A nanobody against a Stage 0 sporulation protein A homolog, one mutant at a time

The target is a Stage 0 sporulation protein A homolog from Desulfitibacter, and the binder is a nanobody. Residues are numbered sequentially along each chain shown, not by an antibody numbering scheme.

Target sequence: MTKILVIEDEINISFVLKTFLNEEGYEVVVAENGTKGLSLLQTQLLPDVILLDLKMPGMKGRVVAETIKANERLKRIPIVIISGSFSNSKDFPPKDAYNAYITKPFELLEVLEVIKKLTNHRKNIAI
Starting nanobody sequence: QVQLQESGGGLVQAGGSLRLSCAASGNLSRYYYVGWYRQAPGKEREFVAAIVLSGKTNYADSVKGRFTISRDNAKNTVYLQMNSLKPEDTAVYYCASGLQSYWGQGTQVTVSS

Every structure and every binding outcome below was computed, not measured, so whether any of these designs really binds is unknown.

The first mutant, T57G/Q100L, changes one residue in CDR2 and one in CDR3, two of the three loops a nanobody normally uses for recognition. It is a poorer predicted binder than the starting design, which remains the parent. In the parent, binder Thr57 only grazes target Phe15, and binder Gln100 lies at the edge of target Glu10 and Asn12. The mutant's pose is not predicted reliably, so its new contacts cannot be read. One plausible factor is that leucine cannot hydrogen-bond with these polar neighbours, as glutamine could, but the two replacements were made together and their effects cannot be separated.

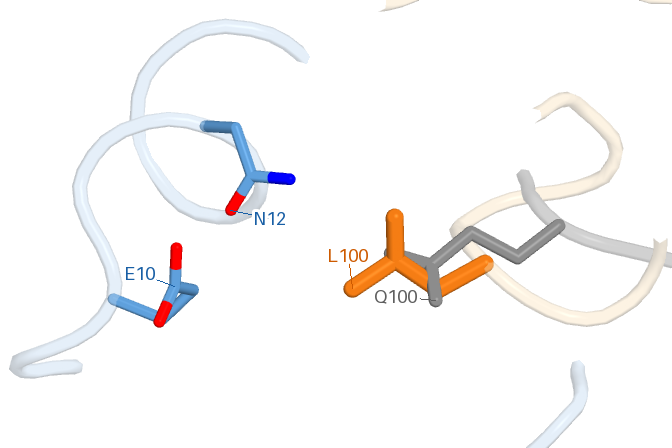
Q100L beside target residues Glu10 and Asn12, with the old side chain in gray, the new one in orange and the target in blue. These views use one predicted model apiece and draw its polar contacts as dashes; the description keeps to bonds found in a majority of the models.

The next mutant, Y32Q, has a single replacement in CDR1. It is predicted to weaken binding, and the parent is unchanged. Binder Tyr32 does a great deal in the parent: it lies against target Val16, Thr19, Phe20, Glu23 and Leu108, and its side chain hydrogen-bonds to both the backbone of Phe20 and Glu23. The model of the glutamine version is too uncertain to show which of these contacts survive. Glutamine is polar but has no aromatic ring, so the likely cost is the broad nonpolar contact that tyrosine makes alongside its hydrogen bonds.

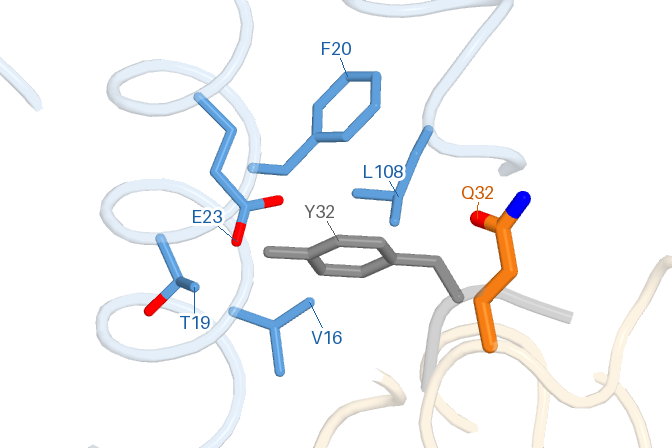
Y32Q in CDR1, with target residues Val16, Thr19, Phe20, Glu23 and Leu108.

In S101R, a small CDR3 residue gives way to a long, positively charged one. The mutant ranks higher than the starting design and becomes the new parent. Binder Ser101 has only marginal contact with target Pro105 and Glu107. Arg101 lies against both, hydrogen-bonds through its side chain to the backbone of Pro105 and forms a salt bridge with Glu107. Since this is the only replacement, the predicted gain belongs to it, and the probable reason is the pairing of opposite charges with Glu107.

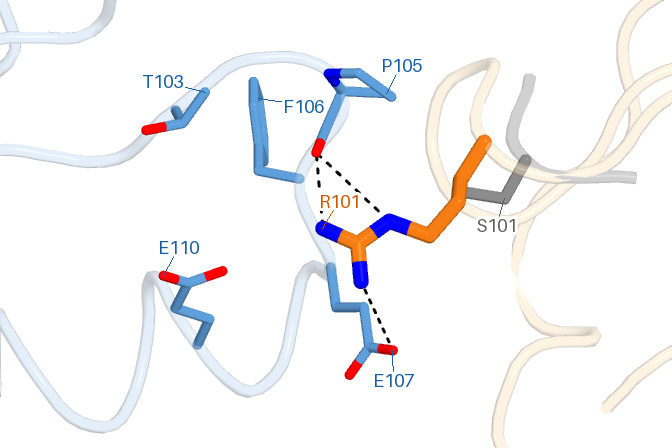
S101R in CDR3, with target residues Thr103, Pro105, Phe106, Glu107 and Glu110.

Q100E returns to the CDR3 position next door, now exchanging an amide for a carboxylate of similar size. The modelled interface improves, and this mutant is the parent from here on. Binder Gln100 sits at the margin of target Asn12 and Pro105, whereas Glu100 hydrogen-bonds to Asn12. The change is not free, because neighbouring binder Leu99 loses its contact with target Leu108. The hydrogen bond to a polar target residue seems to be worth more than that lost nonpolar contact.

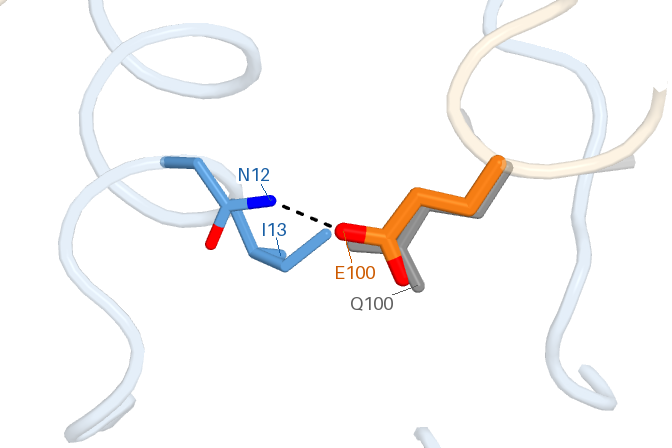
Q100E in CDR3, with target residues Asn12 and Ile13.

S54N/L99F pairs a CDR2 replacement with one in CDR3. It ranks far lower than the parent, which stays in place. Binder Asn54 keeps the hydrogen bond to target Glu23 that Ser54 made. Binder Leu99 touches target Ile13, Val16 and Phe106, and Phe99 touches all three as well as Leu17 and Leu108. Yet the hydrogen bond between binder Glu100 and target Asn12 disappears. The larger phenylalanine may disturb its neighbour, which would show that more nonpolar contact is not always better, though the pairing leaves the share of each replacement open.

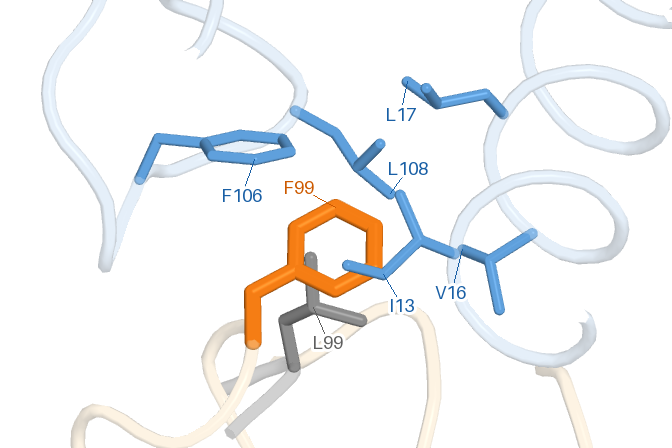
L99F in CDR3, with target residues Ile13, Val16, Leu17, Phe106 and Leu108.

The mutant Y33L replaces a CDR1 tyrosine with leucine. Predicted binding deteriorates sharply, and the parent is kept. The listed contacts do not explain why: both Tyr33 and Leu33 lie against target Val16, and binder Leu99 even regains its contact with target Leu108. What leucine lacks is the aromatic ring and the polar hydroxyl, so tyrosine may contribute something here that a simple list of neighbours misses.

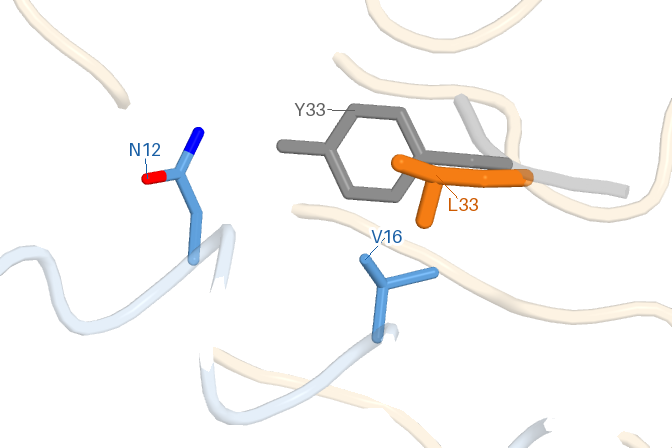
Y33L in CDR1, with target residues Asn12 and Val16.

N58F/E100N puts a large aromatic residue into CDR2 and removes a negative charge from CDR3. This mutant is a much poorer predicted binder, and the parent stands. Before the change, binder Asn58 rests against target Phe15, and binder Glu100 hydrogen-bonds to target Asn12. Afterwards neither new side chain is placed with confidence. Phenylalanine might have been expected to suit Phe15, but its bulk may not fit at this position. The loss of the carboxylate at position 100 could matter equally, and nothing here tells the two apart.

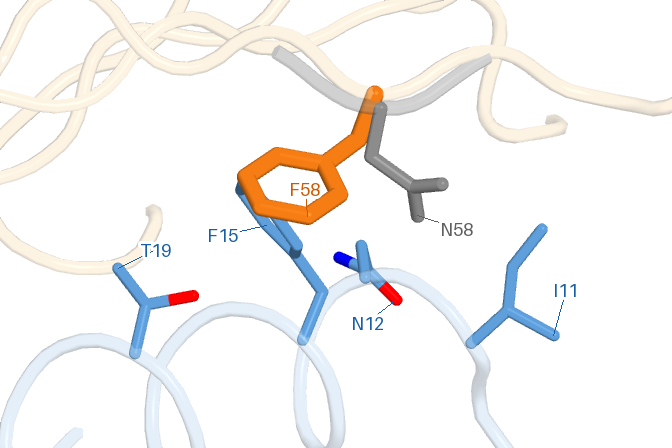
N58F laid onto the earlier design's pose, with target residues Ile11, Asn12, Phe15 and Thr19.

With R101I, the CDR3 arginine becomes a nonpolar, branched side chain. The mutant is predicted to bind far more weakly than the parent, which is retained. Arg101 had contacted target Pro105, hydrogen-bonded to its backbone and formed a salt bridge with target Glu107; Ile101 keeps no lasting contact with the target. The hydrogen bond from binder Glu100 to target Asn12 goes too. As a single replacement, this points to position 101 itself, and the simplest reading is that isoleucine has no charge to offer Glu107.

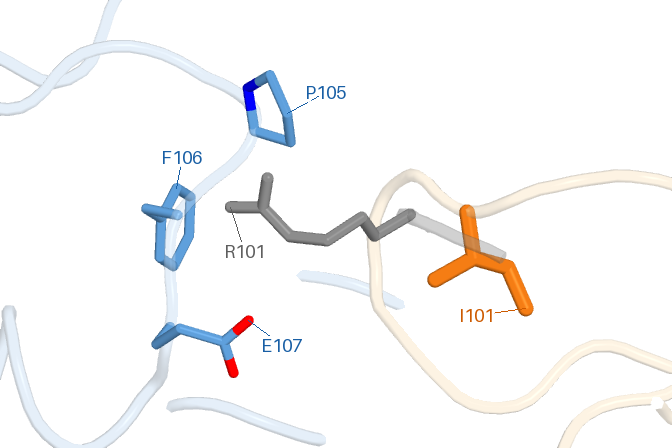
R101I in CDR3, with target residues Pro105, Phe106 and Glu107.

T57Y/N58S alters two adjacent CDR2 residues, enlarging one and shrinking the other. It ranks higher than its predecessor and takes over as the parent. The direct contacts hardly move: binder Tyr57 still only skims target Phe15, and Ser58 rests against Phe15 as Asn58 did. The visible differences are elsewhere. Binder Arg30 now reaches target Glu107 and forms a salt bridge with it, and binder Ala50 touches Phe15. These added contacts may account for the gain, but how the replacements bring them about, and which one matters, is unclear.

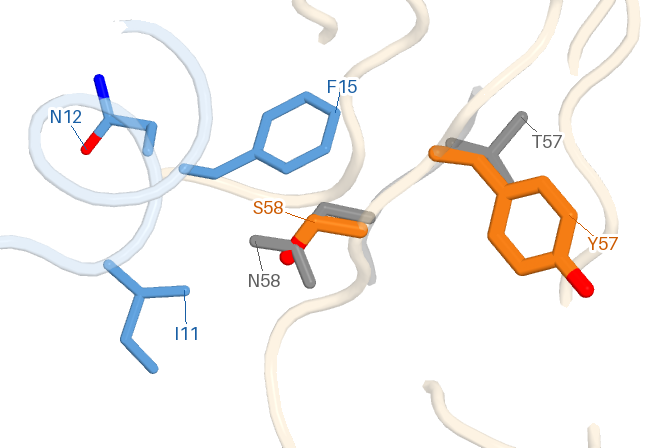
N58S and T57Y in CDR2, with target residues Ile11, Asn12 and Phe15.

Y33S/R101N trims a CDR1 tyrosine and a CDR3 arginine to smaller polar residues. The modelled interface deteriorates, and the parent is not replaced. Binder Ser33 still meets target Val16, but Asn101 only brushes target Pro105, without the former hydrogen bond or the salt bridge to Glu107. Binder Arg30 loses its own contact and salt bridge with Glu107, and the hydrogen bond between binder Glu100 and target Asn12 is gone. A new contact between binder Tyr32 and target Thr19 does not make up for this. Lost charge pairing is a likely cause, though the smaller residue at 33 may contribute.

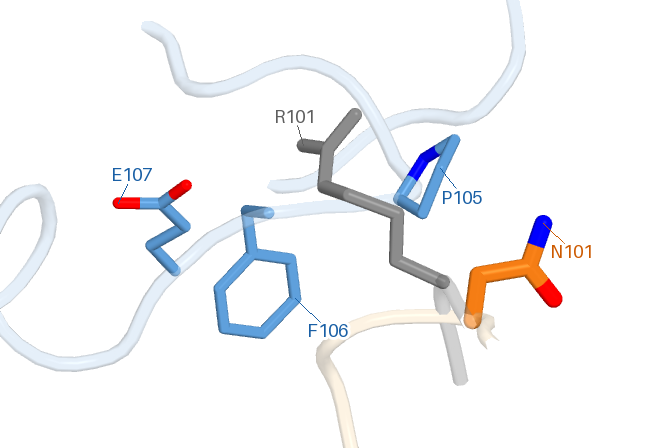
R101N in CDR3, with target residues Pro105, Phe106 and Glu107.

S58Q/L99V lengthens a polar CDR2 side chain and shortens a nonpolar one in CDR3. The mutant is a better predicted binder and becomes the parent. Binder Gln58 reaches target Ile11 as well as Phe15. Binder Val99 touches target Val16, Phe106 and Leu108, while Leu99 had touched only the first two. In addition, binder Tyr33 hydrogen-bonds to target Asn12, and binder Tyr102 to target Glu107. A compact nonpolar residue at 99 appears to suit this patch, but the credit must be shared with position 58.

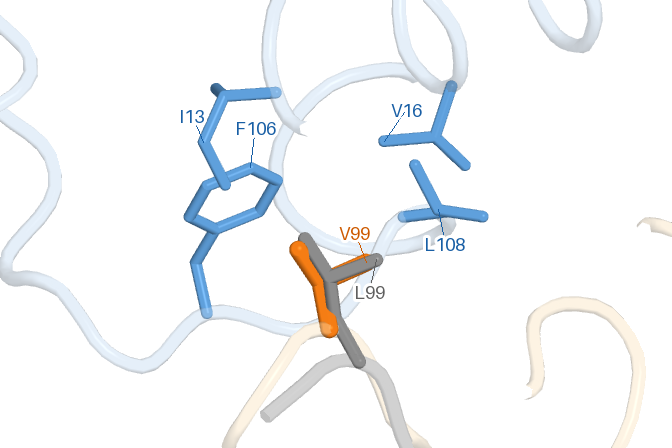
L99V in CDR3, with target residues Ile13, Val16, Phe106 and Leu108.

Y32L takes the central CDR1 tyrosine to leucine. Predicted binding falls steeply, and the parent stays. Tyr32 had contacted target Val16, Phe20, Glu23 and Leu108 and hydrogen-bonded to the Phe20 backbone and to Glu23; Leu32 holds no stable contact with the target. The hydrogen bond from binder Tyr33 to target Asn12 is lost as well. A new backbone-to-backbone hydrogen bond between binder Val99 and target Phe106, and contact of binder Arg101 with Phe106, do not compensate. Leucine is nonpolar but cannot make tyrosine's hydrogen bonds, which probably matters here.

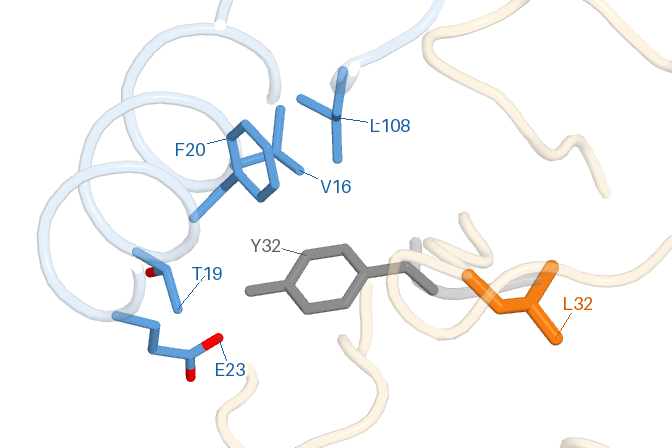
Y32L in CDR1, with target residues Val16, Thr19, Phe20, Glu23 and Leu108.

K56T shortens a CDR2 lysine and removes its charge. The mutant ranks level with the parent, which is kept. Both Lys56 and Thr56 lie against target Phe15 and Thr19. The hydrogen bond between binder Tyr33 and target Asn12 drops out of the model, without a clear penalty. The retained contacts suggest that the positive charge at position 56 adds little.

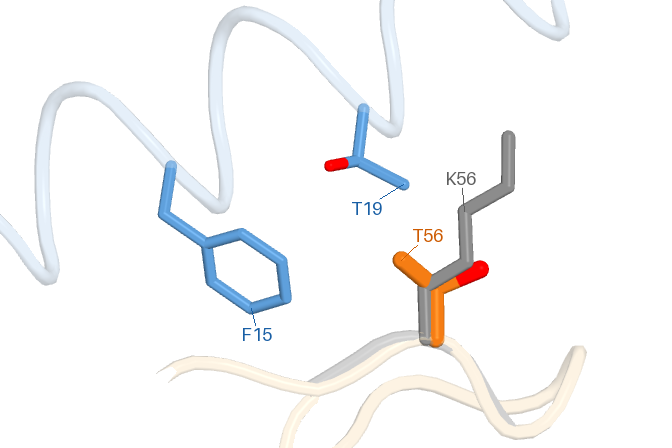
K56T in CDR2, with target residues Phe15 and Thr19.

Y57K/E100R introduces two positive charges, one in CDR2 and one in CDR3. It is predicted to weaken binding severely, so the parent remains. Binder Lys57, like Tyr57, only skims target Phe15. Binder Arg100 gives up the hydrogen bond to target Asn12 but gains a salt bridge with target Glu10 and contact with Ile13. Several other contacts vanish: binder Tyr33 with Asn12, Phe47 with Ile11 and Lys56 with Phe15. The new salt bridge evidently does not offset the wider disruption, whichever replacement causes it.

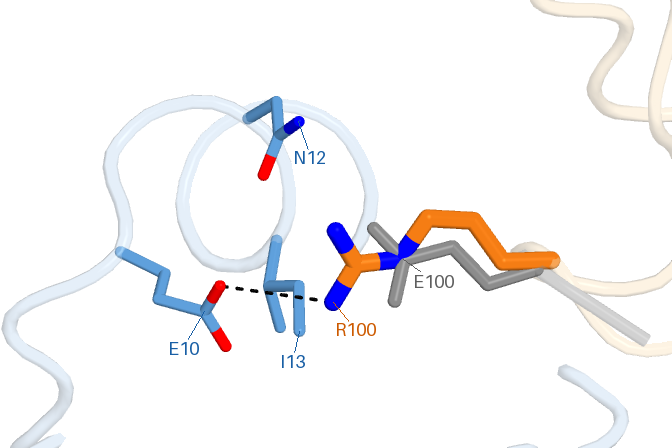
E100R in CDR3, with target residues Glu10, Asn12 and Ile13.

R30N replaces a charged CDR1 residue with a shorter, neutral one. Predicted binding is essentially unchanged, and the parent is kept. Arg30 had formed a salt bridge with target Glu107, and Asn30 has only slight contact there. A backbone-to-backbone hydrogen bond appears between binder Val99 and target Phe106. The lost charge pair may be dispensable because binder Arg101 also pairs with Glu107 in the parent.

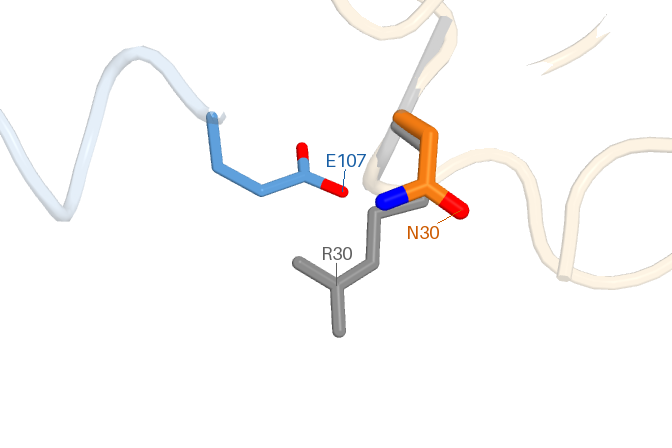
R30N in CDR1, with target residue Glu107.

V99R puts a long, charged side chain where CDR3 had a small nonpolar one. The mutant ranks far below the parent, which holds its place. Val99 had touched target Val16, Phe106 and Leu108; Arg99 turns instead to target Glu107 and forms a salt bridge. Binder Arg30 loses its contact with Glu107, and the hydrogen bonds from binder Tyr33 and Glu100 to target Asn12 disappear. With only one replacement, the inference is fairly direct: a charged residue is a poor substitute for nonpolar contact here, even when it finds a partner.

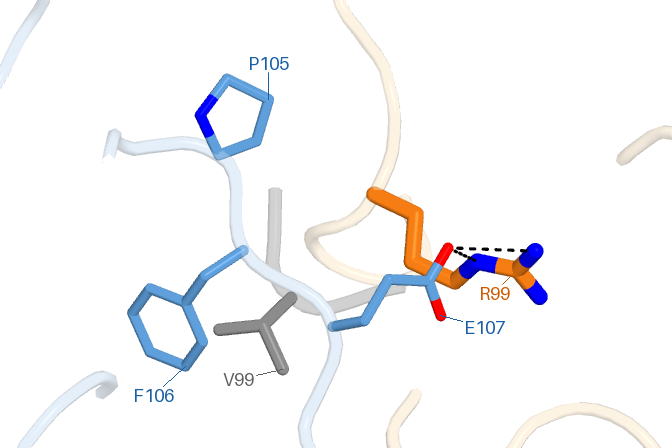
V99R, with the old binder laid onto the new pose, beside target residues Pro105, Phe106 and Glu107.

A50W/V99W places a large aromatic ring in CDR2 and another in CDR3. The modelled interface deteriorates badly, and the parent is retained. Binder Ala50 had touched target Phe15, and Val99 had touched target Val16, Phe106 and Leu108. Neither tryptophan is placed reliably, so the new arrangement cannot be described. Both replacements greatly enlarge small side chains, and crowding is a reasonable guess, but not one that can be assigned to either position.

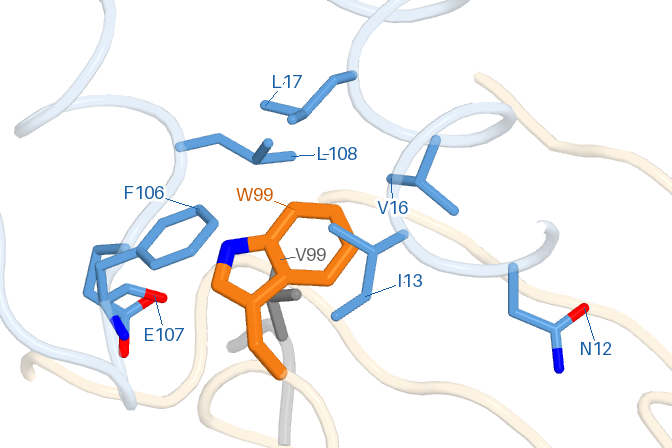
V99W in CDR3, with target residues Asn12, Ile13, Val16, Leu17, Phe106, Glu107 and Leu108.

Y32I/Y102I exchanges two tyrosines, one in CDR1 and one in CDR3, for isoleucine. It is a far poorer predicted binder, and the parent is unchanged. Binder Ile32 keeps contact with target Phe20 and Leu108 but loses Val16, Glu23 and both hydrogen bonds. Binder Tyr102 had touched and hydrogen-bonded to target Glu107, and Ile102 has no stable contact at all. Binder Tyr33 also loses its hydrogen bond to Asn12, and Lys56 its contact with Phe15. Isoleucine cannot supply the polar half of tyrosine's role, though the two losses cannot be weighed separately.

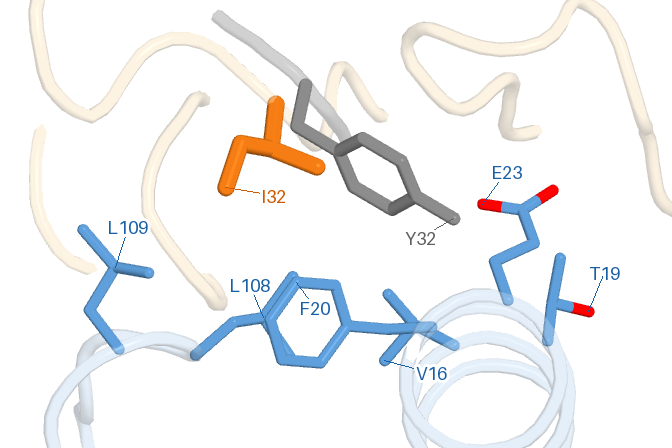
Y32I in CDR1, with target residues Val16, Thr19, Phe20, Glu23, Leu108 and Leu109.

The best design overall is therefore the mutant that introduced S58Q/L99V. Relative to the start it carries T57Y/N58Q/L99V/Q100E/S101R, and it is predicted to bind far more strongly than the starting design.

Final nanobody sequence: QVQLQESGGGLVQAGGSLRLSCAASGNLSRYYYVGWYRQAPGKEREFVAAIVLSGKYQYADSVKGRFTISRDNAKNTVYLQMNSLKPEDTAVYYCASGVERYWGQGTQVTVSS

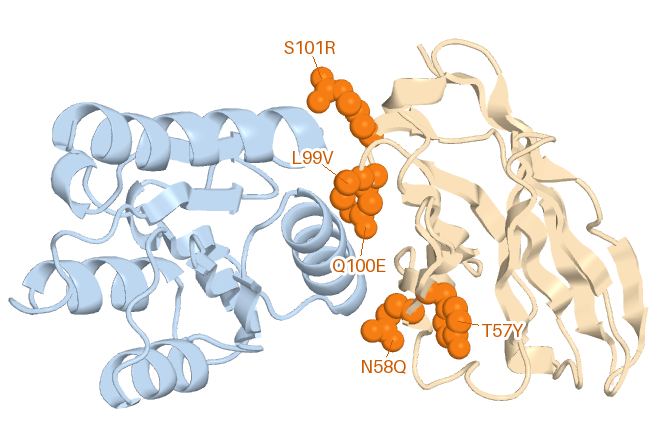
The whole final complex, with the target in pale blue, the binder in pale orange and the side chains that differ from the start as orange spheres.

What this target wants, as far as the predictions go, is a nonpolar centre with well-placed polar and charged contacts around it. Binder position 32 favors tyrosine, which combines an aromatic surface for target Val16, Phe20 and Leu108 with hydrogen bonds to the Phe20 backbone and Glu23. Glutamine and leucine each did worse alone, and isoleucine did worse alongside Y102I. Position 33 also favors tyrosine: leucine alone was much worse, and serine was worse in a pair, although the contacts do not fully explain why.

In CDR3, position 99 favors a modest nonpolar side chain facing Val16, Phe106 and Leu108. Valine entered together with S58Q, so its advantage over leucine is not proven. Arginine alone was much worse, and phenylalanine and tryptophan failed in pairs, which argues cautiously against bulk. Position 100 favors glutamate, which can hydrogen-bond to Asn12; leucine, asparagine and arginine all did worse, but only in combination with other replacements. Position 101 favors arginine, facing Glu107 and the Pro105 backbone. Isoleucine there was much worse alone, and asparagine was worse in a pair. Tyrosine at 102 also contacts Glu107, but was tested only together with position 32.

CDR2 lies along Phe15. Glutamine at 58 and tyrosine at 57 belong to the best design, but neither was isolated, and phenylalanine at 58 did badly in a pair. Positions 30 and 56 look more forgiving, since asparagine and threonine, respectively, left the prediction about the same.

The predictions favor keeping the two CDR1 tyrosines, matching positive charge to Glu107 from position 101, and keeping charge out of the nonpolar patch at position 99. They also warn against judging a replacement by its new contacts alone: several mutants gained a salt bridge or more nonpolar contact and still ranked far lower.